Tuning a minibinder against translation initiation factor 1

The binder covered two patches on eukaryotic translation initiation factor 1 (L homeolog). One was a loop near the N-terminus, rich in phenylalanine and proline. The other was a hydrophobic surface formed by two helices and their neighboring loops, edged with charged side chains.

Target sequence: MSAIHNLQPFDPFANVSTGALWLPAGGEDSIHIRIQQRNGRKTLTTVQGIADAYDKKKLVKAFKKKFACNGTVVDHPEYGEVIQLQGDQRKNACQFLMEVGLAKEDQLKVHGF

Starting minibinder, 70 residues: SEREFRRRLRRLRRLLRKFNRSDVRILRRALETGMARTILSFMKFPSARKMRAADEVVRIIERLQAELNQ

Backbone model:
């Protein structure tokens, strides 16, 4: 009987960087989903913190198709690429990001009013 | 088989050297979730060569995950 089925010592990232051999499974940043009012009446949902390695334009296209809403990517000087969706899409954005595997529930920080 | 598992792991680690730290973090998530093809469909690739390397990484990850679920 082989003991190799335990893959906890398995770390395919050990050879990416010398310092990564024993790097804990941390470092996933939180994704902040906020509701904002633009022009005092209209609701806007922003999605901040999606990793730079992802193509936010592809993600916005998927959001627009799935939620039947308008959306765009803006380049914020401090936060980088931020997704903006028309309407209150907070629940829809969370569900989609989890469904496609881009975020865990504990990464998602949903901010209310 | 143990021999094939180790061979796939070495291959995976060689391919991962072509990716930066941010990419590698995402590929680790692909291994953990079983959603590698979906996750890679949303990634940026600067070249066709890097895209083919990522596709091979996906295939290897799917093989390793299948062996884990036996």
């Amino acid at each position: 009987m082989s003991a190799i089925h335990n893959l906890q010592p398995f770390d395919p990232f050990a050879n990416v960087s010398t310092g990564a051999l024993w790097l804990p499974a941390g470092g996933e940043d939180s994704i902040h989903i906020r509701i904002q009012q633009r022009n005092g009446r209209k609701t806007l949902t922003t999605v901040q913190g999606i990793a730079d390695a992802y193509d936010k334009k592809k993600l916005v296209k998927a959001f627009k198709k799935k939620f039947a809403c308008n959306g765009t990517v803006v380049d914020h000087p401090e936060y980088g690429e931020v997704i903006q969706l028309q309407g209150d899409q907070r629940k829809n954005a969370c569900q989609f990001l989890m469904e496609v595997g881009l975020a865990k529930e504990d990464q998602l920080k949903v901010h209310g009013f | 088989s143990e021999r094939e598992f180790r061979r796939r792991l070495r291959r995976l680690r060689r391919l991962l050297r072509k990716f930066n730290r941010s990419d590698v973090r995402i590929l680790r998530r692909a291994l953990e979730t079983g959603m590698a093809r979906t996750i890679l469909s949303f990634m940026k690739f600067p070249s066709a060569r890097k895209m083919r390397a990522a596709d091979e990484v996906v295939r290897i990850i799917e093989r390793l995950q299948a062996e884990l679920n036996q």

All structures and binding outcomes here were computed, and none was measured in an experiment.

The binder began with its first and fourth helices against the target loop around Phe10 and Pro12, its third helix on the patch around Lys58 and Val100, and its second helix spanning both. Each mutant was made from the best design so far, called the working design, and compared with it.

1. R29P replaced an arginine in the binder's second helix that formed a salt bridge with target Glu28 and hydrogen bonds to the backbone of Gly101 and Ala103. Predicted affinity fell. Proline made no lasting contact, and the likely costs were the lost polar bonds and the strain proline puts on a helix.

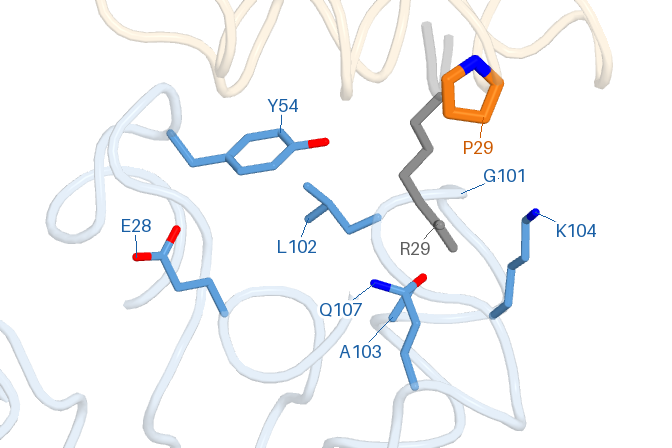
R29P near target Glu28, Gly101 and Ala103, with the old side chain gray, the new one orange and target residues blue. In every panel, a dashed line is a polar contact in that particular model; the text counts only contacts that most of the models share.

2. D23E lengthened an acidic side chain in the second helix that only grazed target Ala53. Predicted affinity rose, and this mutant became the working design. Glutamate touched Ala53 just as lightly, while binder Leu16 gained a contact with target Val16. The local contacts explained little, though glutamate's greater preference for helices may have helped.

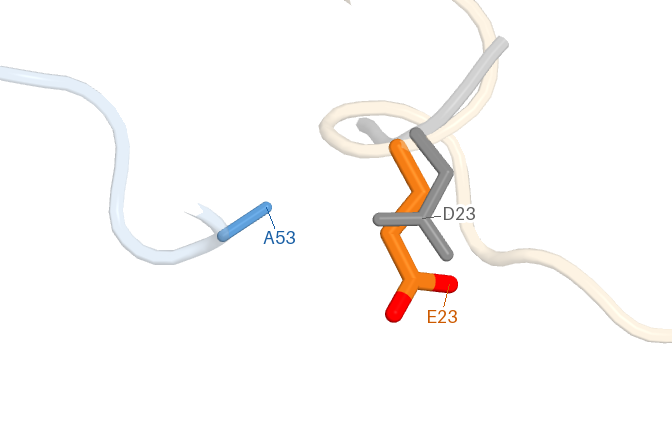
D23E beside target Ala53.

3. L9F+R13L+F42L changed both ends of the interface. Binder Leu9 had rested on target Phe10, binder Arg13 had brushed Ala14 and Val16, and binder Phe42 had nestled among Tyr54, Lys58, Leu59, Ala62, Phe96, Val100 and Leu102. Together the mutations lowered predicted affinity. The new Phe9 scarcely reached the target, Leu13 had no stable partner, and Leu42 packed against only target Lys58, Leu59 and Val100. Any of these changes could have contributed.

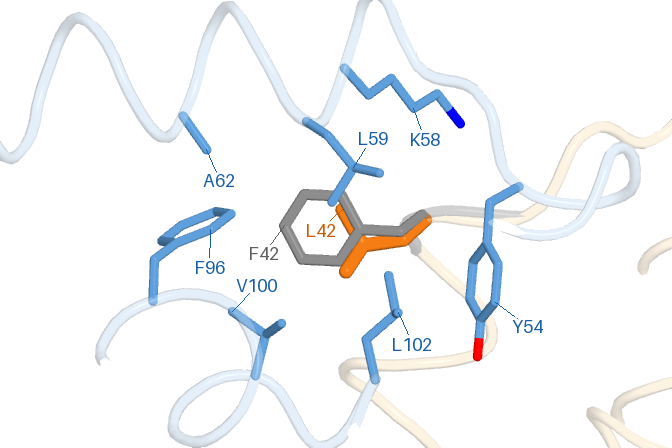
F42L among target Tyr54, Lys58, Leu59 and Val100.

4. K44R altered a binder loop lysine that hydrogen-bonded to the backbone of target Asp52 and Ala53 and lay along Tyr54 and Asp55. Predicted affinity held steady, so lysine stayed. Arginine kept both bonds and formed a salt bridge with target Glu81, but it also approached the positive Lys56, which may have offset that attraction.

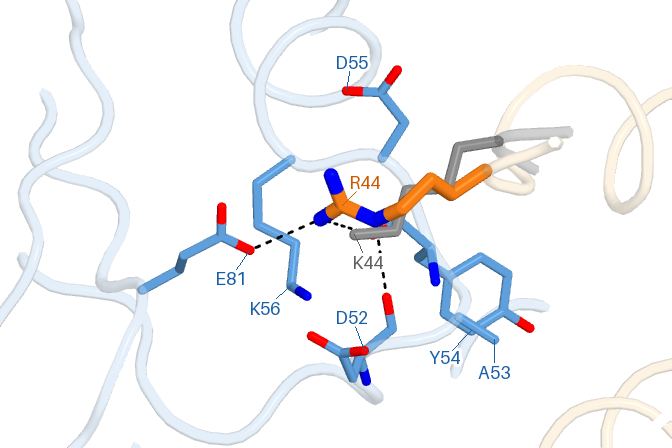
K44R with target Asp52, Asp55, Lys56 and Glu81.

5. M35R put a charge in place of a binder loop methionine that leaned on target Val100. There was little change in predicted affinity, and the mutation was not kept. Arginine still touched Val100 and bonded to the backbone of target Glu99. Losses elsewhere, including the bond from binder Arg25 to target Gly27, perhaps balanced this.

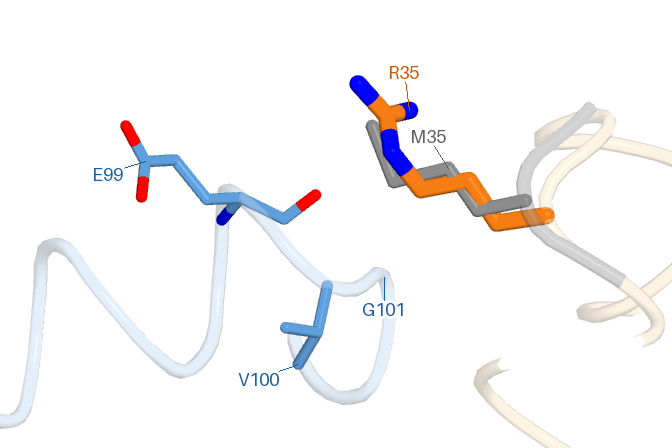
M35R beside target Glu99, Val100 and Gly101.

6. F19N swapped a binder loop phenylalanine, in faint contact with target Thr18, for a small polar residue. Predicted affinity dropped. Asparagine found no consistent partner, and binder Ile61 lost its contact with target Phe13. The ring may have mattered indirectly, by supporting the binder's own fold.

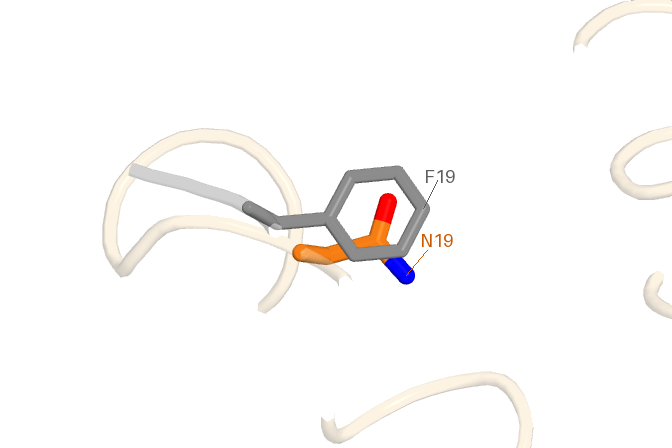
F19N, with no target residue close enough to draw.

7. Q70L changed the binder's last residue, which only skimmed target His5. Predicted affinity was essentially unchanged, and glutamine remained. Leucine made no persistent contact, suggesting that this chain end contributed little to the interface.

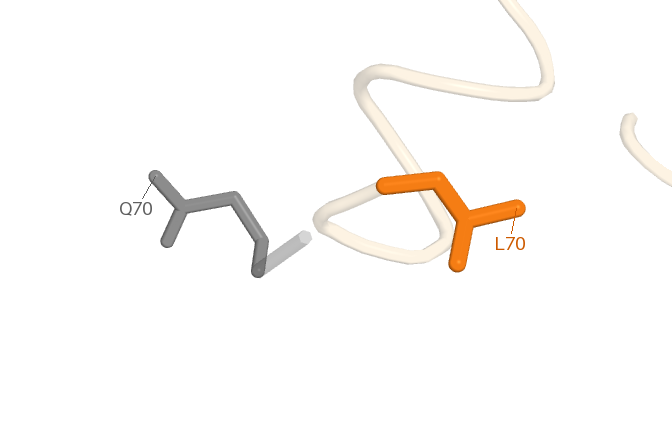
Q70L, with the old binder laid onto the new pose and no target residue within drawing range.

8. R28L removed a second-helix arginine that paired with target Asp11 and lay against Phe13. The result was a fall in predicted affinity. Leucine turned to target Leu21 and Leu23, the pose shifted, and the binder's first helix lost contacts with target Phe10 and Pro12. The salt bridge went too, but leucine's new packing may have done the harm by drawing the binder out of position.

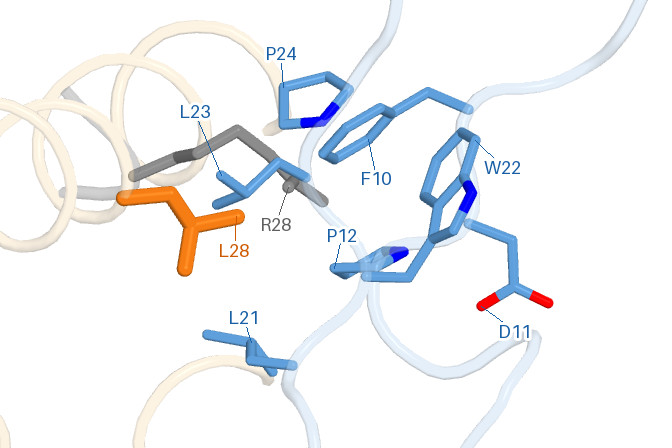
R28L with target Asp11, Leu21, Trp22 and Leu23.

9. F42L, this time alone, took away the binder ring seated between target Tyr54, Leu59, Phe96 and their neighbors. Predicted affinity fell. Leucine preserved the backbone hydrogen bond with target Asp55 but no longer reached Tyr54, Ala62, Phe96 or Leu102. It probably underfilled the pocket, which could also account for the third mutant.

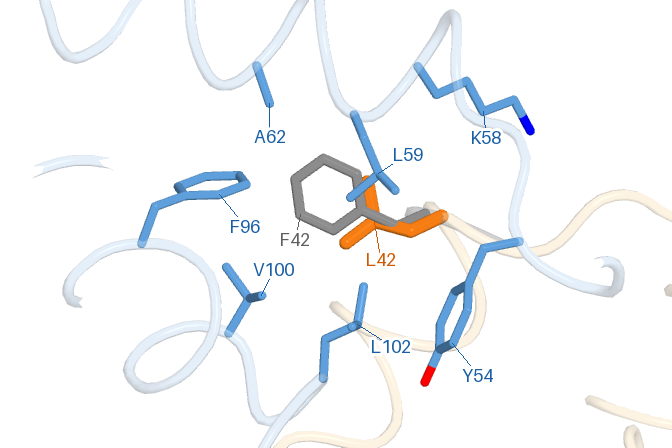
F42L among target Tyr54, Ala62, Phe96 and Leu102.

10. V24L+R29K+F42Y made conservative swaps at a valine touching target Phe13, the arginine paired with target Glu28, and the pocket phenylalanine. Predicted affinity stayed level, and none was carried forward. Leucine still met Phe13, lysine kept the salt bridge, and tyrosine sat against target Lys58, Leu59, Ala62 and Val100. Each seemed to preserve the essential chemistry, although opposing effects could have cancelled.

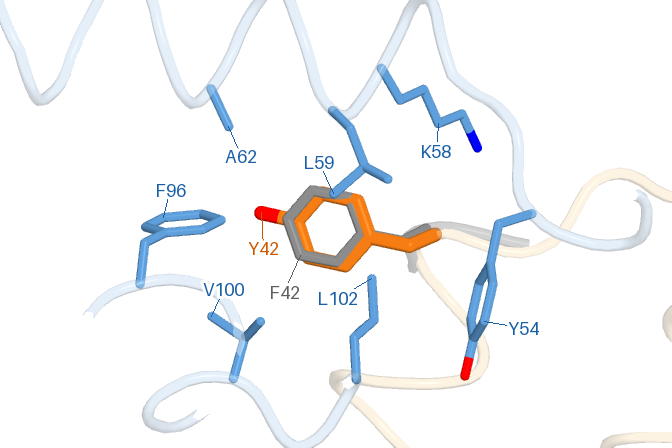
F42Y among target Lys58, Leu59, Ala62 and Val100.

11. M43Y placed a ring where a binder loop methionine had rested on target Tyr54 and bonded through its backbone to Lys58. Predicted affinity fell sharply. Tyrosine contacted target Ala53 instead, and the adjacent binder Phe42 lost touch with Tyr54 and Val100. The rigid ring probably could not fit where the flexible methionine had, and so disturbed its neighbor.

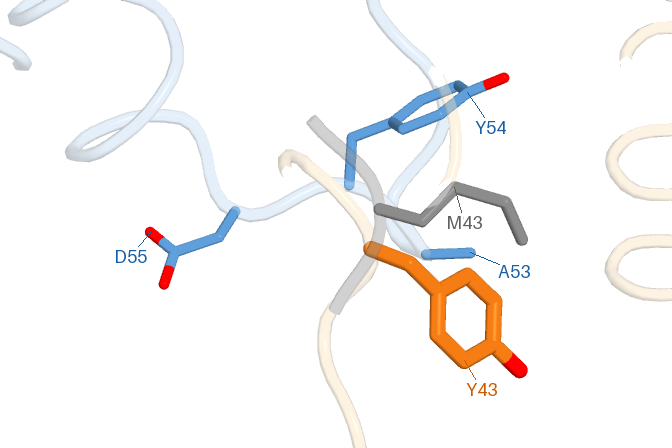
M43Y beside target Ala53, Tyr54 and Asp55.

12. I26A trimmed a second-helix isoleucine that pressed against target Ala53 and Tyr54. Predicted affinity rose, and the mutation joined D23E in the working design. Alanine still touched Tyr54, while binder Ser22 gained a hydrogen bond to the Ala53 backbone and binder Glu23 settled against the same residue. Although binder Arg29 and Phe42 gave up some packing, the smaller side chain may have let this end of the helix sit closer.

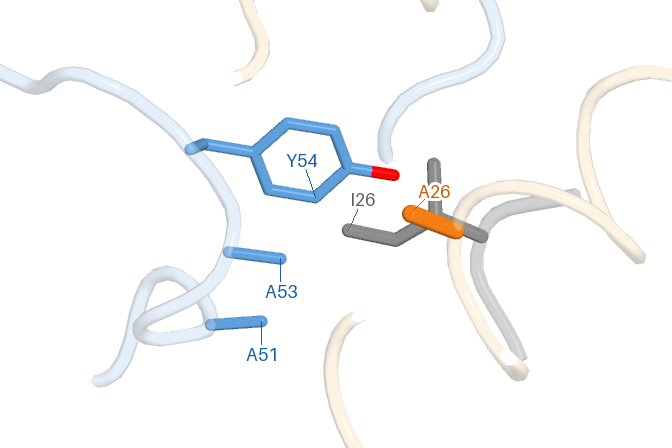
I26A near target Ala51, Ala53 and Tyr54.

13. R28A+K44Y+I61L replaced the arginine paired with target Asp11, the lysine lying along target residues Asp52 to Asp55, and a fourth-helix isoleucine touching target Phe13. With predicted affinity higher, all three entered the working design. Binder Ala28 contacted target Phe13 and Trp22, binder Tyr44 kept the backbone bond with Ala53, and binder Leu61 reached both Pro12 and Phe13. Binder Glu32 also gained a salt bridge with target Lys104. A snugger fit to the N-terminal loop was a plausible cause, but this mutant could not separate the mutations. It did suggest that the Asp11 salt bridge was dispensable.

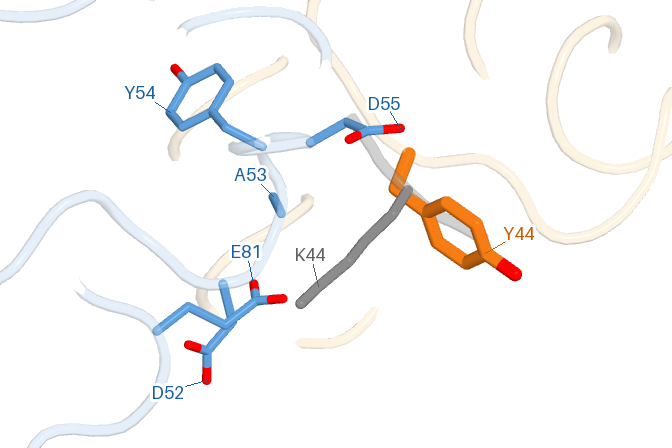
K44Y with target Asp52, Ala53, Tyr54 and Asp55.

14. I39N put a polar amide in place of a third-helix isoleucine lying against target Gly101. A large fall in predicted affinity followed. Asparagine made hydrogen bonds with target Tyr54, Val100 and Gly101, but the binder lost its salt bridges to Glu28 and Lys104 and its bond to Gly27. The new bonds probably could not repay those losses and the cost of stripping water from an amide.

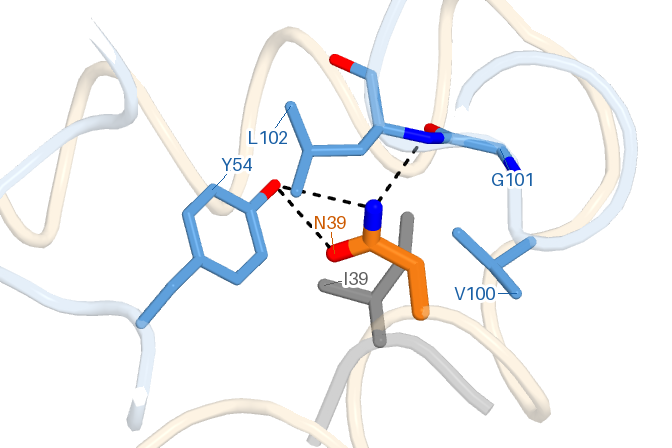
I39N among target Tyr54, Val100, Gly101 and Leu102.

15. F42D exchanged the binder ring packed against target Lys58, Leu59, Ala62 and Val100 for a short acid. Predicted affinity fell steeply. The mutant could not be placed reliably on the target, so its contacts were unknown. A largely hydrophobic pocket would be expected to accommodate a charge poorly.

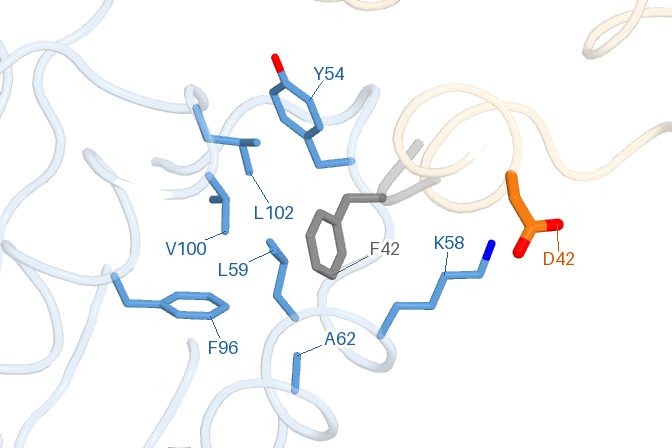
F42D laid onto the earlier design's pose, with target Lys58, Leu59, Ala62 and Val100.

16. E2N+S41E+L68M changed a glutamate that brushed target Ile4, a serine whose backbone bonded to target Lys58, and a leucine resting on target Phe10. Predicted affinity hardly moved, and the working design stood. Asparagine had no regular partner, glutamate kept the backbone bond, and methionine still met Phe10. These roles apparently depended little on the exact side chain.

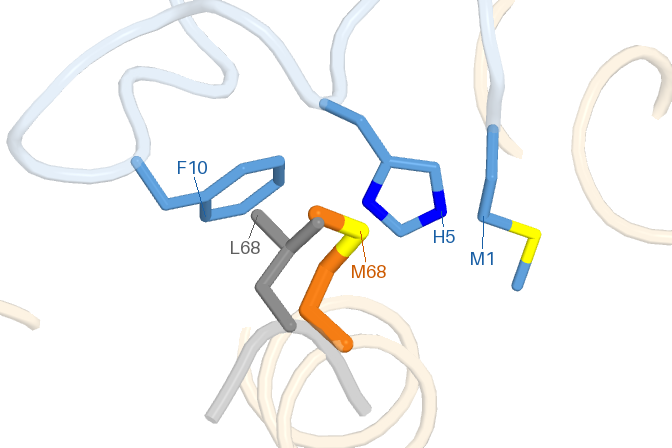
L68M near target Met1, His5 and Phe10.

17. Y44K restored lysine in place of the binder tyrosine that touched target Asp55 and shared a backbone bond with Ala53. Predicted affinity remained about the same, so tyrosine was retained. Lysine kept that bond and formed a salt bridge with target Glu81, but the pose shifted and binder Arg29 lost its bridge to Glu28. By inference, the thirteenth mutant owed its gain more to R28A, I61L or both than to K44Y.

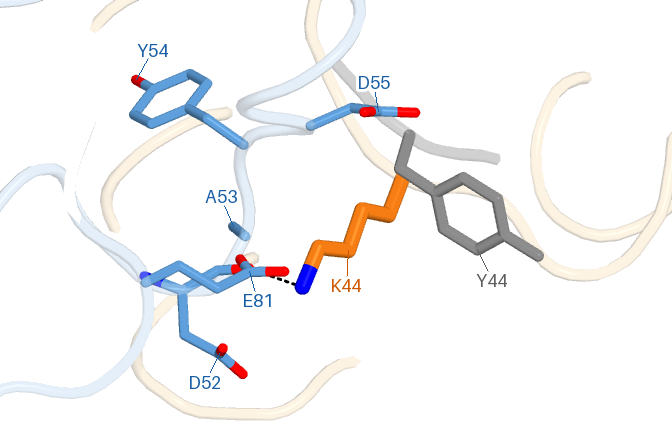
Y44K with target Asp52, Ala53, Asp55 and Glu81.

The best design was the thirteenth mutant, carrying D23E+I26A+R28A+K44Y+I61L. Its predicted affinity was far above that of the start, and its interface was modelled with confidence.

Final sequence: SEREFRRRLRRLRRLLRKFNRSEVRALARALETGMARTILSFMYFPSARKMRAADEVVRILERLQAELNQ

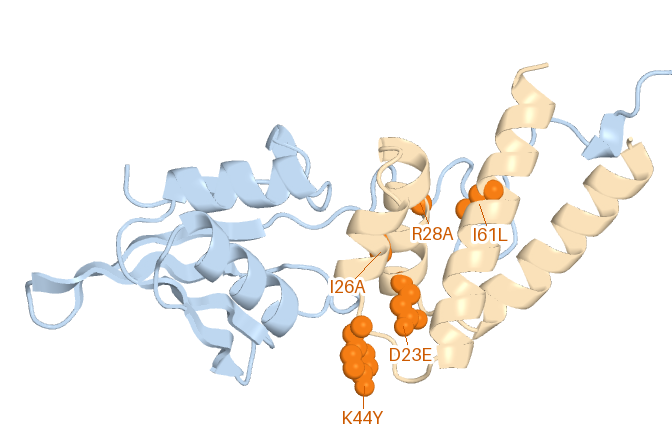
The final complex, with the target pale blue, the binder pale orange and side chains that differ from the start as orange spheres.

Against the target's helical patch, the predictions favored a hydrophobic cluster on the binder: an aromatic ring at position 42, a flexible methionine at 43 and a nonpolar side chain at 39. Against the N-terminal loop, they favored hydrophobic cover for target Phe10, Pro12 and Phe13, supplied by binder Phe5, Leu9, Leu12, Val24, Leu61 and Leu68, perhaps with support from Phe19. In the second helix, the preferred residues were glutamate at 23, a small alanine at 26 and a positive side chain at 29 facing target Glu28. Alanine at 28 and leucine at 61 were favored only as part of a combination. Binder position 44 kept its backbone bond with lysine, arginine or tyrosine, and positions 35 and 70 also tolerated change.

The predictions argued against leucine and especially aspartate at binder position 42, tyrosine at 43, asparagine at 39 or 19, proline at 29 and leucine at 28. A new hydrogen bond or salt bridge did not by itself ensure higher predicted affinity, which seemed to depend more on keeping the binder well seated on both patches.